The surface of SCP2 domain-containing protein from Bacillaceae that this antibody covers is a mixed one, built from strands and the loops beside them. It offers greasy and aromatic patches, exposed backbone, and charged side chains of both signs. Both the structures and the binding outcomes described here are computer estimates drawn from predicted interfaces; none has been measured.

Target sequence: MVDLIKAWLDEVNRKQAVRLLLKGVLFSFSVKTEQNVHTVKIENGLIFLYEEGNPPSLVKWIEAQNDVLQSILTGERKLREAVKERTAATTCTLRELLLLESLFFLAKPDITNANFTCKT
Starting antibody, heavy and light variable domains: VH: EVQLVESGGGVVQPGRSLRLSCAASEFTSGNDNMHWVRQAPGKGLEWVALIQDEEDKEYYADSVKGRFTISRDNSKNTLYLQMNSLRAEDTAVYYCARTLFGGFDFRAQMHVWGQGTTVTVSS VL: EIVMTQSPAFMSATPGDKVNISCKASQDIRYKVNWYQQKPGEAAIFIIQEVYFLLPGISPRFSGSGYGTDFTLTINNIESEDAAYYFCLQIFTNINTFGGGTKVEIK

The predicted pose of the binder on its target:
Amino acid sequence: MVDLIKAWLDEVNRKQAVRLLLKGVLFSFSVKTEQNVHTVKIENGLIFLYEEGNPPSLVKWIEAQNDVLQSILTGERKLREAVKERTAATTCTLRELLLLESLFFLAKPDITNANFTCKT
Amino acid sequence: EVQLVESGGGVVQPGRSLRLSCAASEFTSGNDNMHWVRQAPGKGLEWVALIQDEEDKEYYADSVKGRFTISRDNSKNTLYLQMNSLRAEDTAVYYCARTLFGGFDFRAQMHVWGQGTTVTVSS
Amino acid sequence: EIVMTQSPAFMSATPGDKVNISCKASQDIRYKVNWYQQKPGEAAIFIIQEVYFLLPGISPRFSGSGYGTDFTLTINNIESEDAAYYFCLQIFTNINTFGGGTKVEIK
């Protein structure tokens, strides 16, 4: 799962049109997977994995089973739909979900050469 | 706003039965997990039981398994704990608790607690 | 059942101290630990969900850390209102288990 998250982050940062959505945004959120928690930070027009130990206090999060998270990260399933269907849960506001959903939809990682679906 | 109120506590002799109730101030539309937690005088918290709305699944602490039964009446928005074969060690304040967040693993959370009802088991 | 072992059972702290409360699980439970605060005569208050996530309305002086079997609740700049019992709870299985609790007193 973490490798898929990293691939998505790289795709967001690579696409200039997508990075425009990050302009002036300061936001952190955690992805709660079946195995671990991965915290992501948007700052200074970039998005990256927060690799310090603990998540920041009061951090927003999204949680789902790994197959649902994969479908969200690849843009196959809308984040808000997963939340409405209760296959995902979140503390994010609607505005925050709309930002994240746009990022997932516009920055689909290339998974044709990776086995992200098999292990995380 | 959700509030939980427990009732049905009292003084009973060992070997007797007692039924606790937990009424919610408003009905939540769904599959919220509900729990019973107890605390003996001067002791820590002990998780007692969980009822999941899905698949009628019930889970019990080893200390009460076979003697206690958790149940839920959604039409009355009420959680129950039937306590049979009561022992002195079952003397405690009994709290009901439930989650506020839906979803897969989030239903295990105990976000809201009642004020408690006291059960005393003595000769 | 999964056993949660808290230490210390009791501690006394001075206002302004940093306090650490330990909770150890009998098996790997990943990040599935909650923390509760209980003042005498009251129901418990949910303070930290799943090791890391502070509940709304809870002071940011509280934080949690750990993964797997070893977990810590930290109270920074402890205040007199923090005098309470603190309990960890594992939620890795449907049969939950509390730790034995830690009584914190403020001098």

Residues are numbered sequentially along each chain. On the target, S30, K32, V37, W61 and E63 lie in strands, while T33 to N36, N54 to V59, A64, Q65 and R86 to T90 lie in loops. In the starting design the steady contacts come from the light chain. Light Y31 hydrogen-bonds to the backbone of the target's T33, light E50 pairs with the target's K32, and light F53 lies against V37, V59 and W61. The heavy chain sits near the R86 to T90 loop with little firm contact.

The first variant combines three swaps: heavy D32Y in CDR-H1, heavy D105W in CDR-H3 and light Y52F in CDR-L2. It ranks far worse than the starting design, which remains the running best. Neither heavy position has a steady contact beforehand, while light Y52 packs on the target's V37, N54 and P55. The model finds no trustworthy placement for the new side chains, so the contacts cannot say which swap is responsible.

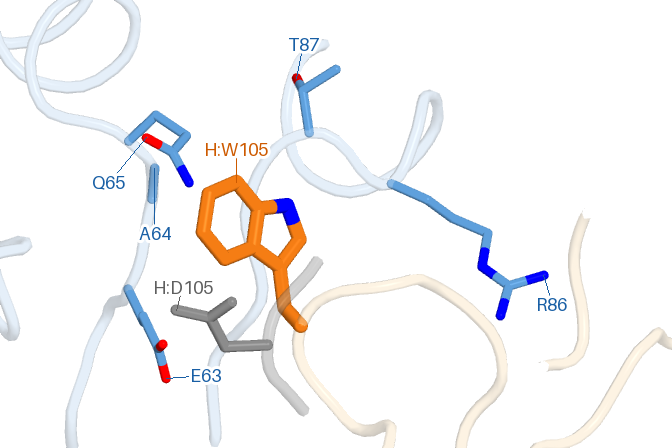
Heavy D105W laid onto the earlier design's pose, with the old side chain in gray, the new one in orange and the target's E63, A64, Q65, R86 and T87 in blue. Throughout, dashed lines are the polar contacts of just the one model drawn; some don't hold up in repeat predictions, and the text doesn't count them.

Next come heavy D32N, heavy G103R in CDR-H3 and light Y31R in CDR-L1. Together they are predicted to bind far worse, and the starting design stays in place. The two heavy residues touch nothing steadily, but light Y31 packs on the target's Q35, N36 and V37 as well as bonding to T33. Arginine gives up the aromatic ring and adds a positive charge near the target's K32, a plausible but unisolated cause.

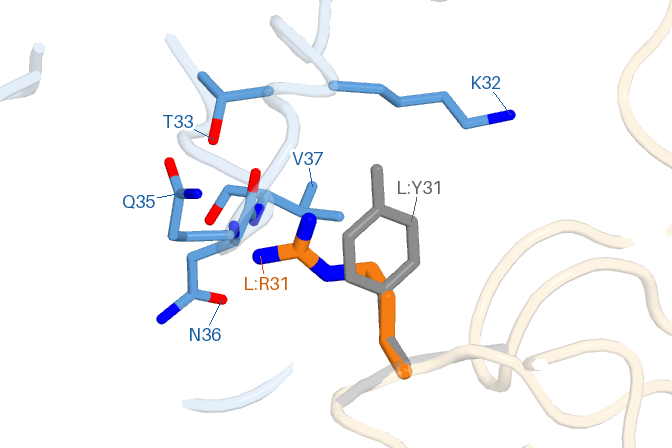
Light Y31R laid onto the earlier design's pose, near the target's K32, T33, Q35, N36 and V37.

Another variant carries heavy G102E and F106L, both in CDR-H3, with light L55M in CDR-L2. The modelled interaction becomes far weaker, so none of the three is kept. Heavy G102 only grazes the target's A89, and the other two positions have no steady contact to lose. With the variant's own placement uncertain, the contacts leave this large drop unexplained.

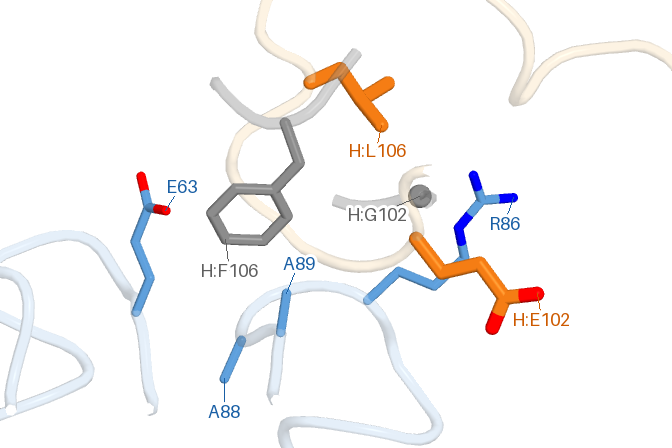
Heavy F106L and G102E laid onto the earlier design's pose, near the target's E63, R86, A88 and A89.

Light Y31L is tested alone. The predicted effect is strongly negative, and tyrosine stays. Because nothing else changes, the loss belongs to this swap. Leucine is greasy but has neither a hydroxyl nor an aromatic ring, so it probably cannot replace both the hydrogen bond to the target's T33 backbone and the packing on Q35, N36 and V37.

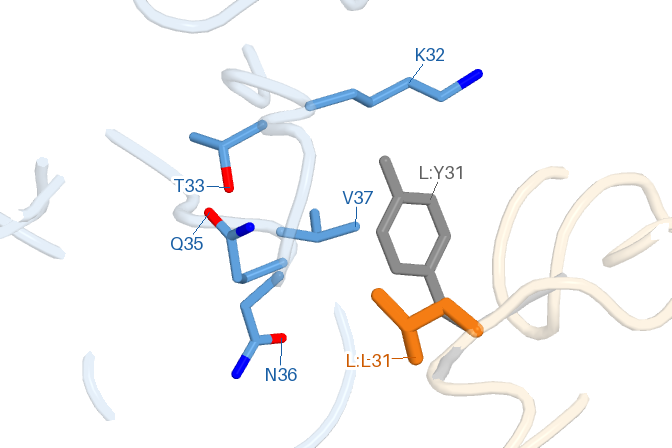
Light Y31L laid onto the earlier design's pose, near the target's K32, T33, Q35, N36 and V37.

The following variant joins heavy F104L in CDR-H3 to light Y31F and light F53M. It ranks far worse than the running best, which is still the starting design. Heavy F104 merely brushes the target's R86. Light Y31F keeps the ring but drops the hydroxyl that bonds to T33, while light F53M replaces an aromatic side chain that lies against S30, K32, V37, V59 and W61. Either light swap could hurt; the trio cannot separate them.

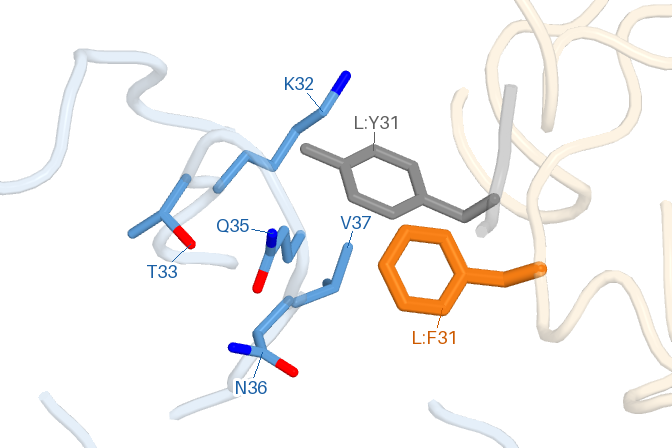
Light Y31F, near the target's K32, T33, Q35, N36 and V37.

Light Y52F now stands by itself. It is predicted to bind far worse, and Y52 is retained. Yet phenylalanine packs on the same target residues as tyrosine did: V37, N54 and P55. The swap removes one hydroxyl, but no listed contact depended on it, so the contacts do not account for the result.

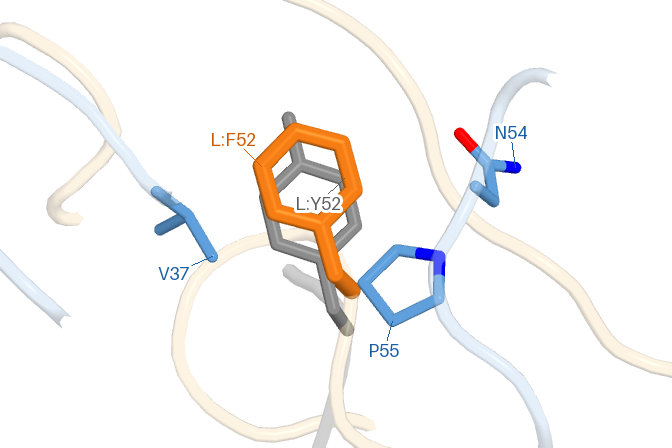
Light Y52F, near the target's V37, N54 and P55.

The same light Y52F then appears with heavy D32Y and light E50D. This combination ranks better than the starting design, and all three swaps are carried forward. Heavy Y32 gains a hydrogen bond to the target's R86. Light D50 keeps the salt bridge to K32 and now packs on it too, though it still sits near the like-charged E63. Light F52 holds its old packing, and light L54 gains a backbone hydrogen bond to S57. The shorter acid may suit this spot, but the gain belongs to the set.

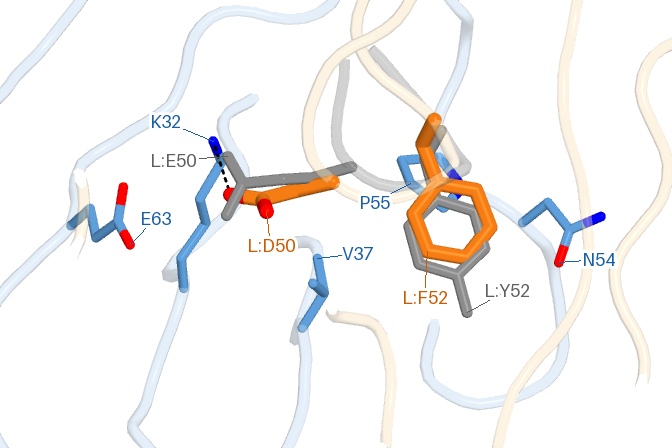
Light Y52F and E50D, near the target's K32, V37, N54, P55 and E63.

On that new background, heavy G102A, light Y31H and light L54S are introduced together. The modelled interaction gets far weaker, and all three are dropped. Heavy G102 only skims the target's R86. Light Y31 has its full set of contacts, and light L54 packs on S57 and L58. Serine is smaller and more polar than leucine, which probably suits L58 poorly, but the loss is shared among three swaps.

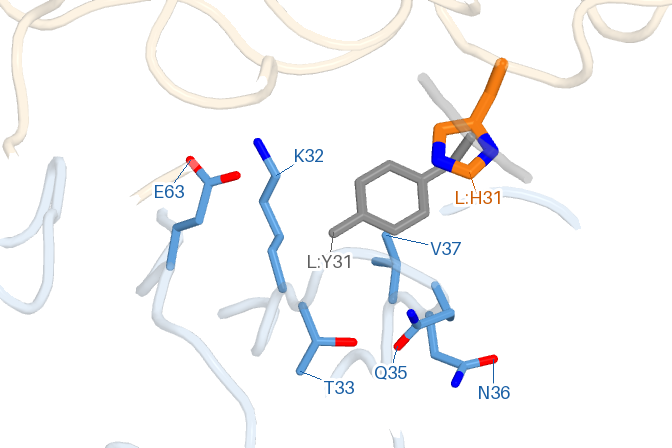
Light Y31H, near the target's K32, T33, Q35, N36, V37 and E63.

A further variant pairs heavy Y32N and light D50E with light R30Y in CDR-L1. It is predicted to bind worse, so the running best is unchanged. Asparagine loses the hydrogen bond to the target's R86. Light E50 keeps its salt bridge to K32 but not the packing, and a salt bridge between the light chain's own K32 and the target's E63 disappears. Light Y30 still packs on Q35 without arginine's bond to the backbone of E34. The blame cannot be divided among them.

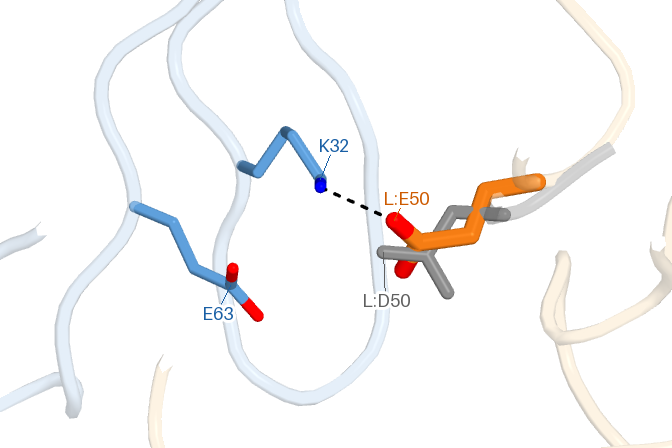
Light D50E, near the target's K32 and E63.

Light R30Y returns alongside heavy Q52N in CDR-H2 and heavy D105W. This time the variant ranks better, and all three swaps join the running best. Heavy W105 packs on the target's E34, E63 and Q65 and hydrogen-bonds to E63, where aspartate barely reached Q65. Replacing an acid near E63 with a neutral aromatic plausibly helps. Heavy N52 touches nothing steadily, and light Y30 again keeps only the Q35 packing. Heavy Y32 loses its bond to R86, but heavy D53 gains a salt bridge there.

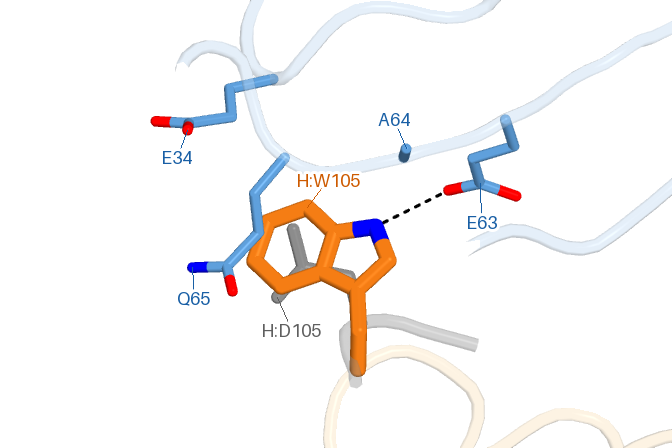
Heavy D105W, near the target's E34, E63, A64 and Q65.

Heavy D53L, heavy F101N in CDR-H3 and light L54V are the next set. The predicted effect is strongly negative, and the running best stands. Leucine has no charge with which to hold the target's R86, asparagine no longer packs on W61 and A89, and the smaller valine just grazes S57 and L58. Each loss fits the outcome, though their shares remain unknown.

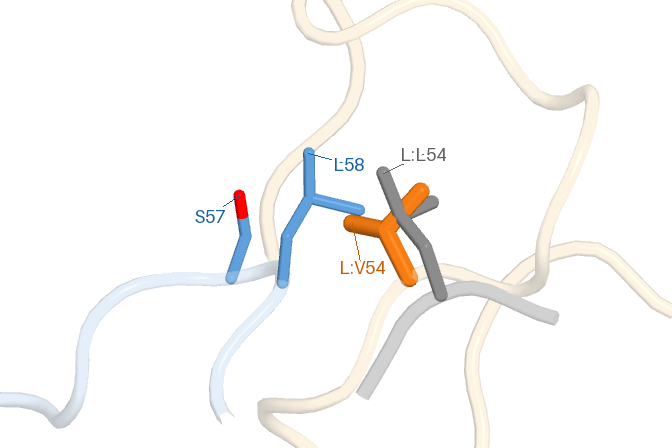
Light L54V, near the target's S57 and L58.

Heavy G102E, light Y31L and light F53M are then combined. The variant ranks far worse, and nothing is carried over. Light Y31L was already damaging alone on the starting design. Light F53, which also packs on the target's P55 here, gives way to a flexible, non-aromatic methionine. That may weaken its hold near W61, but the model gives no dependable placement to confirm it.

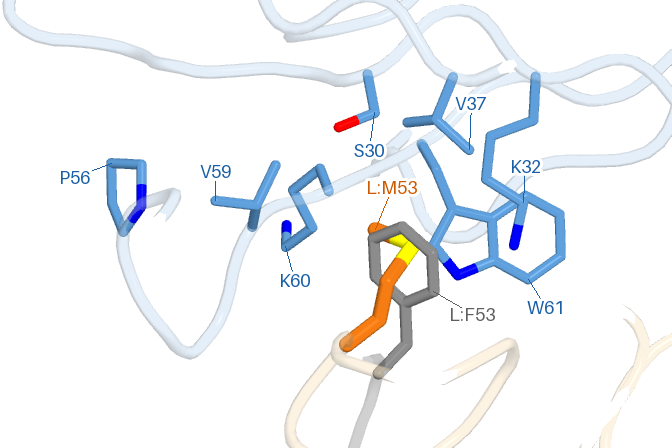
Light F53M, near the target's S30, K32, V37, P56, V59, K60 and W61.

Heavy F104S is tried as a single swap. It is predicted to bind better, and serine enters the running best. Neither the phenylalanine nor the serine has a steady contact with the target, so the interface offers no direct explanation for the gain.

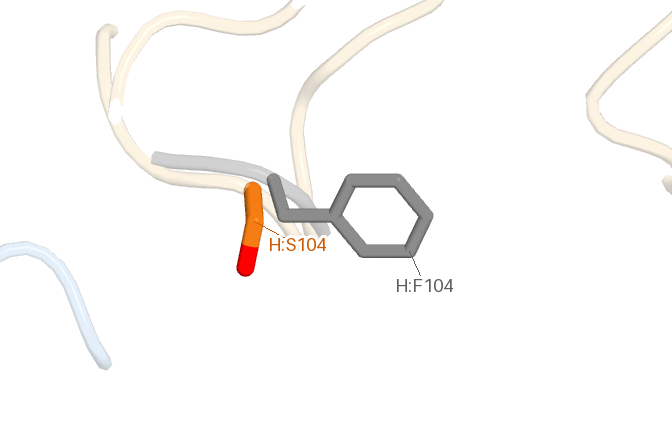
Heavy F104S, with no target residue close enough to be drawn.

Heavy F101R is also a single swap. It ranks worse than the running best, so phenylalanine remains. Arginine still packs on the target's A89 but loses W61, and the neighboring heavy F106 loses its packing on T87. A charged, non-aromatic side chain is probably a poorer partner for tryptophan.

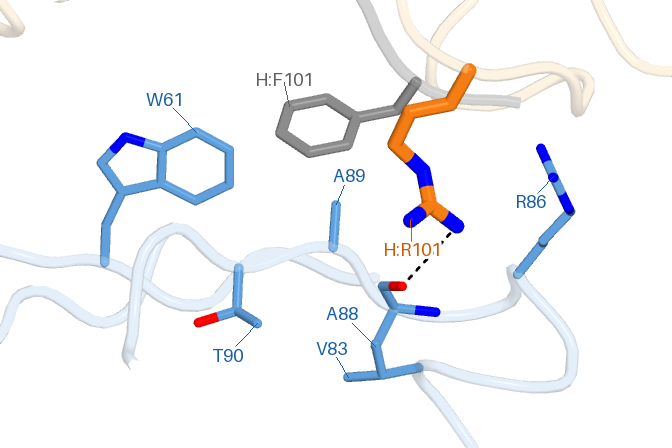
Heavy F101R, near the target's W61, V83, R86, A88, A89 and T90.

Heavy G102R, F106L and R107S change three CDR-H3 positions at once. The modelled interaction gets weaker, and the previous running best is kept. Heavy R102 packs on the target's R86 despite their like charges, and the salt bridge from heavy D53 to R86 is lost. Heavy L106 gives up the packing of phenylalanine on E63, T87, A88 and A89, while heavy W105 shifts away from E34 and loses its bond to E63. Position 107 has no steady contact either way. Like-charge repulsion at R86 may contribute, but the swaps are not separated.

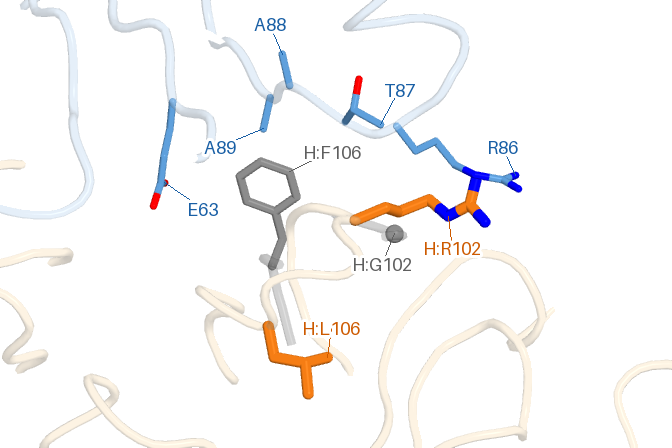
Heavy F106L and G102R, near the target's E63, R86, T87, A88 and A89.

The overall best is therefore the design that gained heavy F104S. It carries heavy D32Y, Q52N, F104S and D105W with light R30Y, E50D and Y52F, and is predicted to bind far better than the starting design.

Final antibody, heavy and light variable domains: VH: EVQLVESGGGVVQPGRSLRLSCAASEFTSGNYNMHWVRQAPGKGLEWVALINDEEDKEYYADSVKGRFTISRDNSKNTLYLQMNSLRAEDTAVYYCARTLFGGSWFRAQMHVWGQGTTVTVSS VL: EIVMTQSPAFMSATPGDKVNISCKASQDIYYKVNWYQQKPGEAAIFIIQDVFFLLPGISPRFSGSGYGTDFTLTINNIESEDAAYYFCLQIFTNINTFGGGTKVEIK

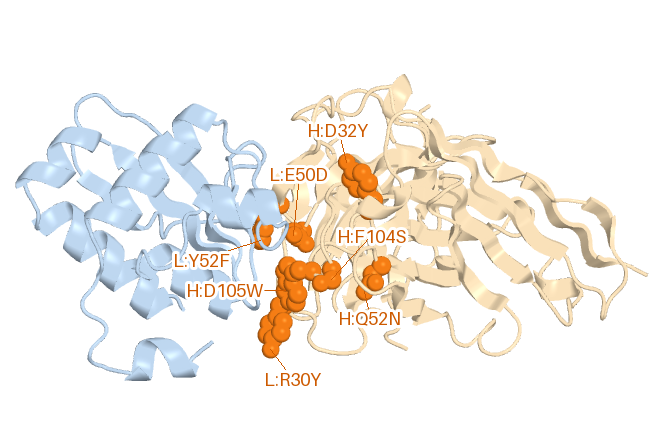
The whole final complex, with the target in pale blue, the binder in pale orange and the side chains that differ from the start as orange spheres.

For this target, the predictions favor a light chain that keeps tyrosine at position 31, where both its ring and its hydroxyl are used; every replacement tried there falls in a far worse variant, and leucine does so alone. They also favor phenylalanine at light 53 and leucine at light 54, though their replacements were tested only in company. An acid at light 50 answers the target's K32, with aspartate appearing in the better designs but never isolated. Light 52 depends on its surroundings: phenylalanine fares far worse alone, yet belongs to the best design.

On the heavy chain, an aromatic at 101 suits W61, and tryptophan at 105 is a promising partner for E63 and Q65. Phenylalanine at 106 covers the T87 to A89 stretch, and an acid at 53 can pair with R86; support for these last two comes only from grouped swaps. Glycine at 102 is the cautious choice, since every variant that replaces it ranks lower, always with other changes. Position 104 does not need a greasy side chain. Above all, the predictions advise against trading aromatic contacts for charged or smaller side chains, and against placing positive charge beside R86.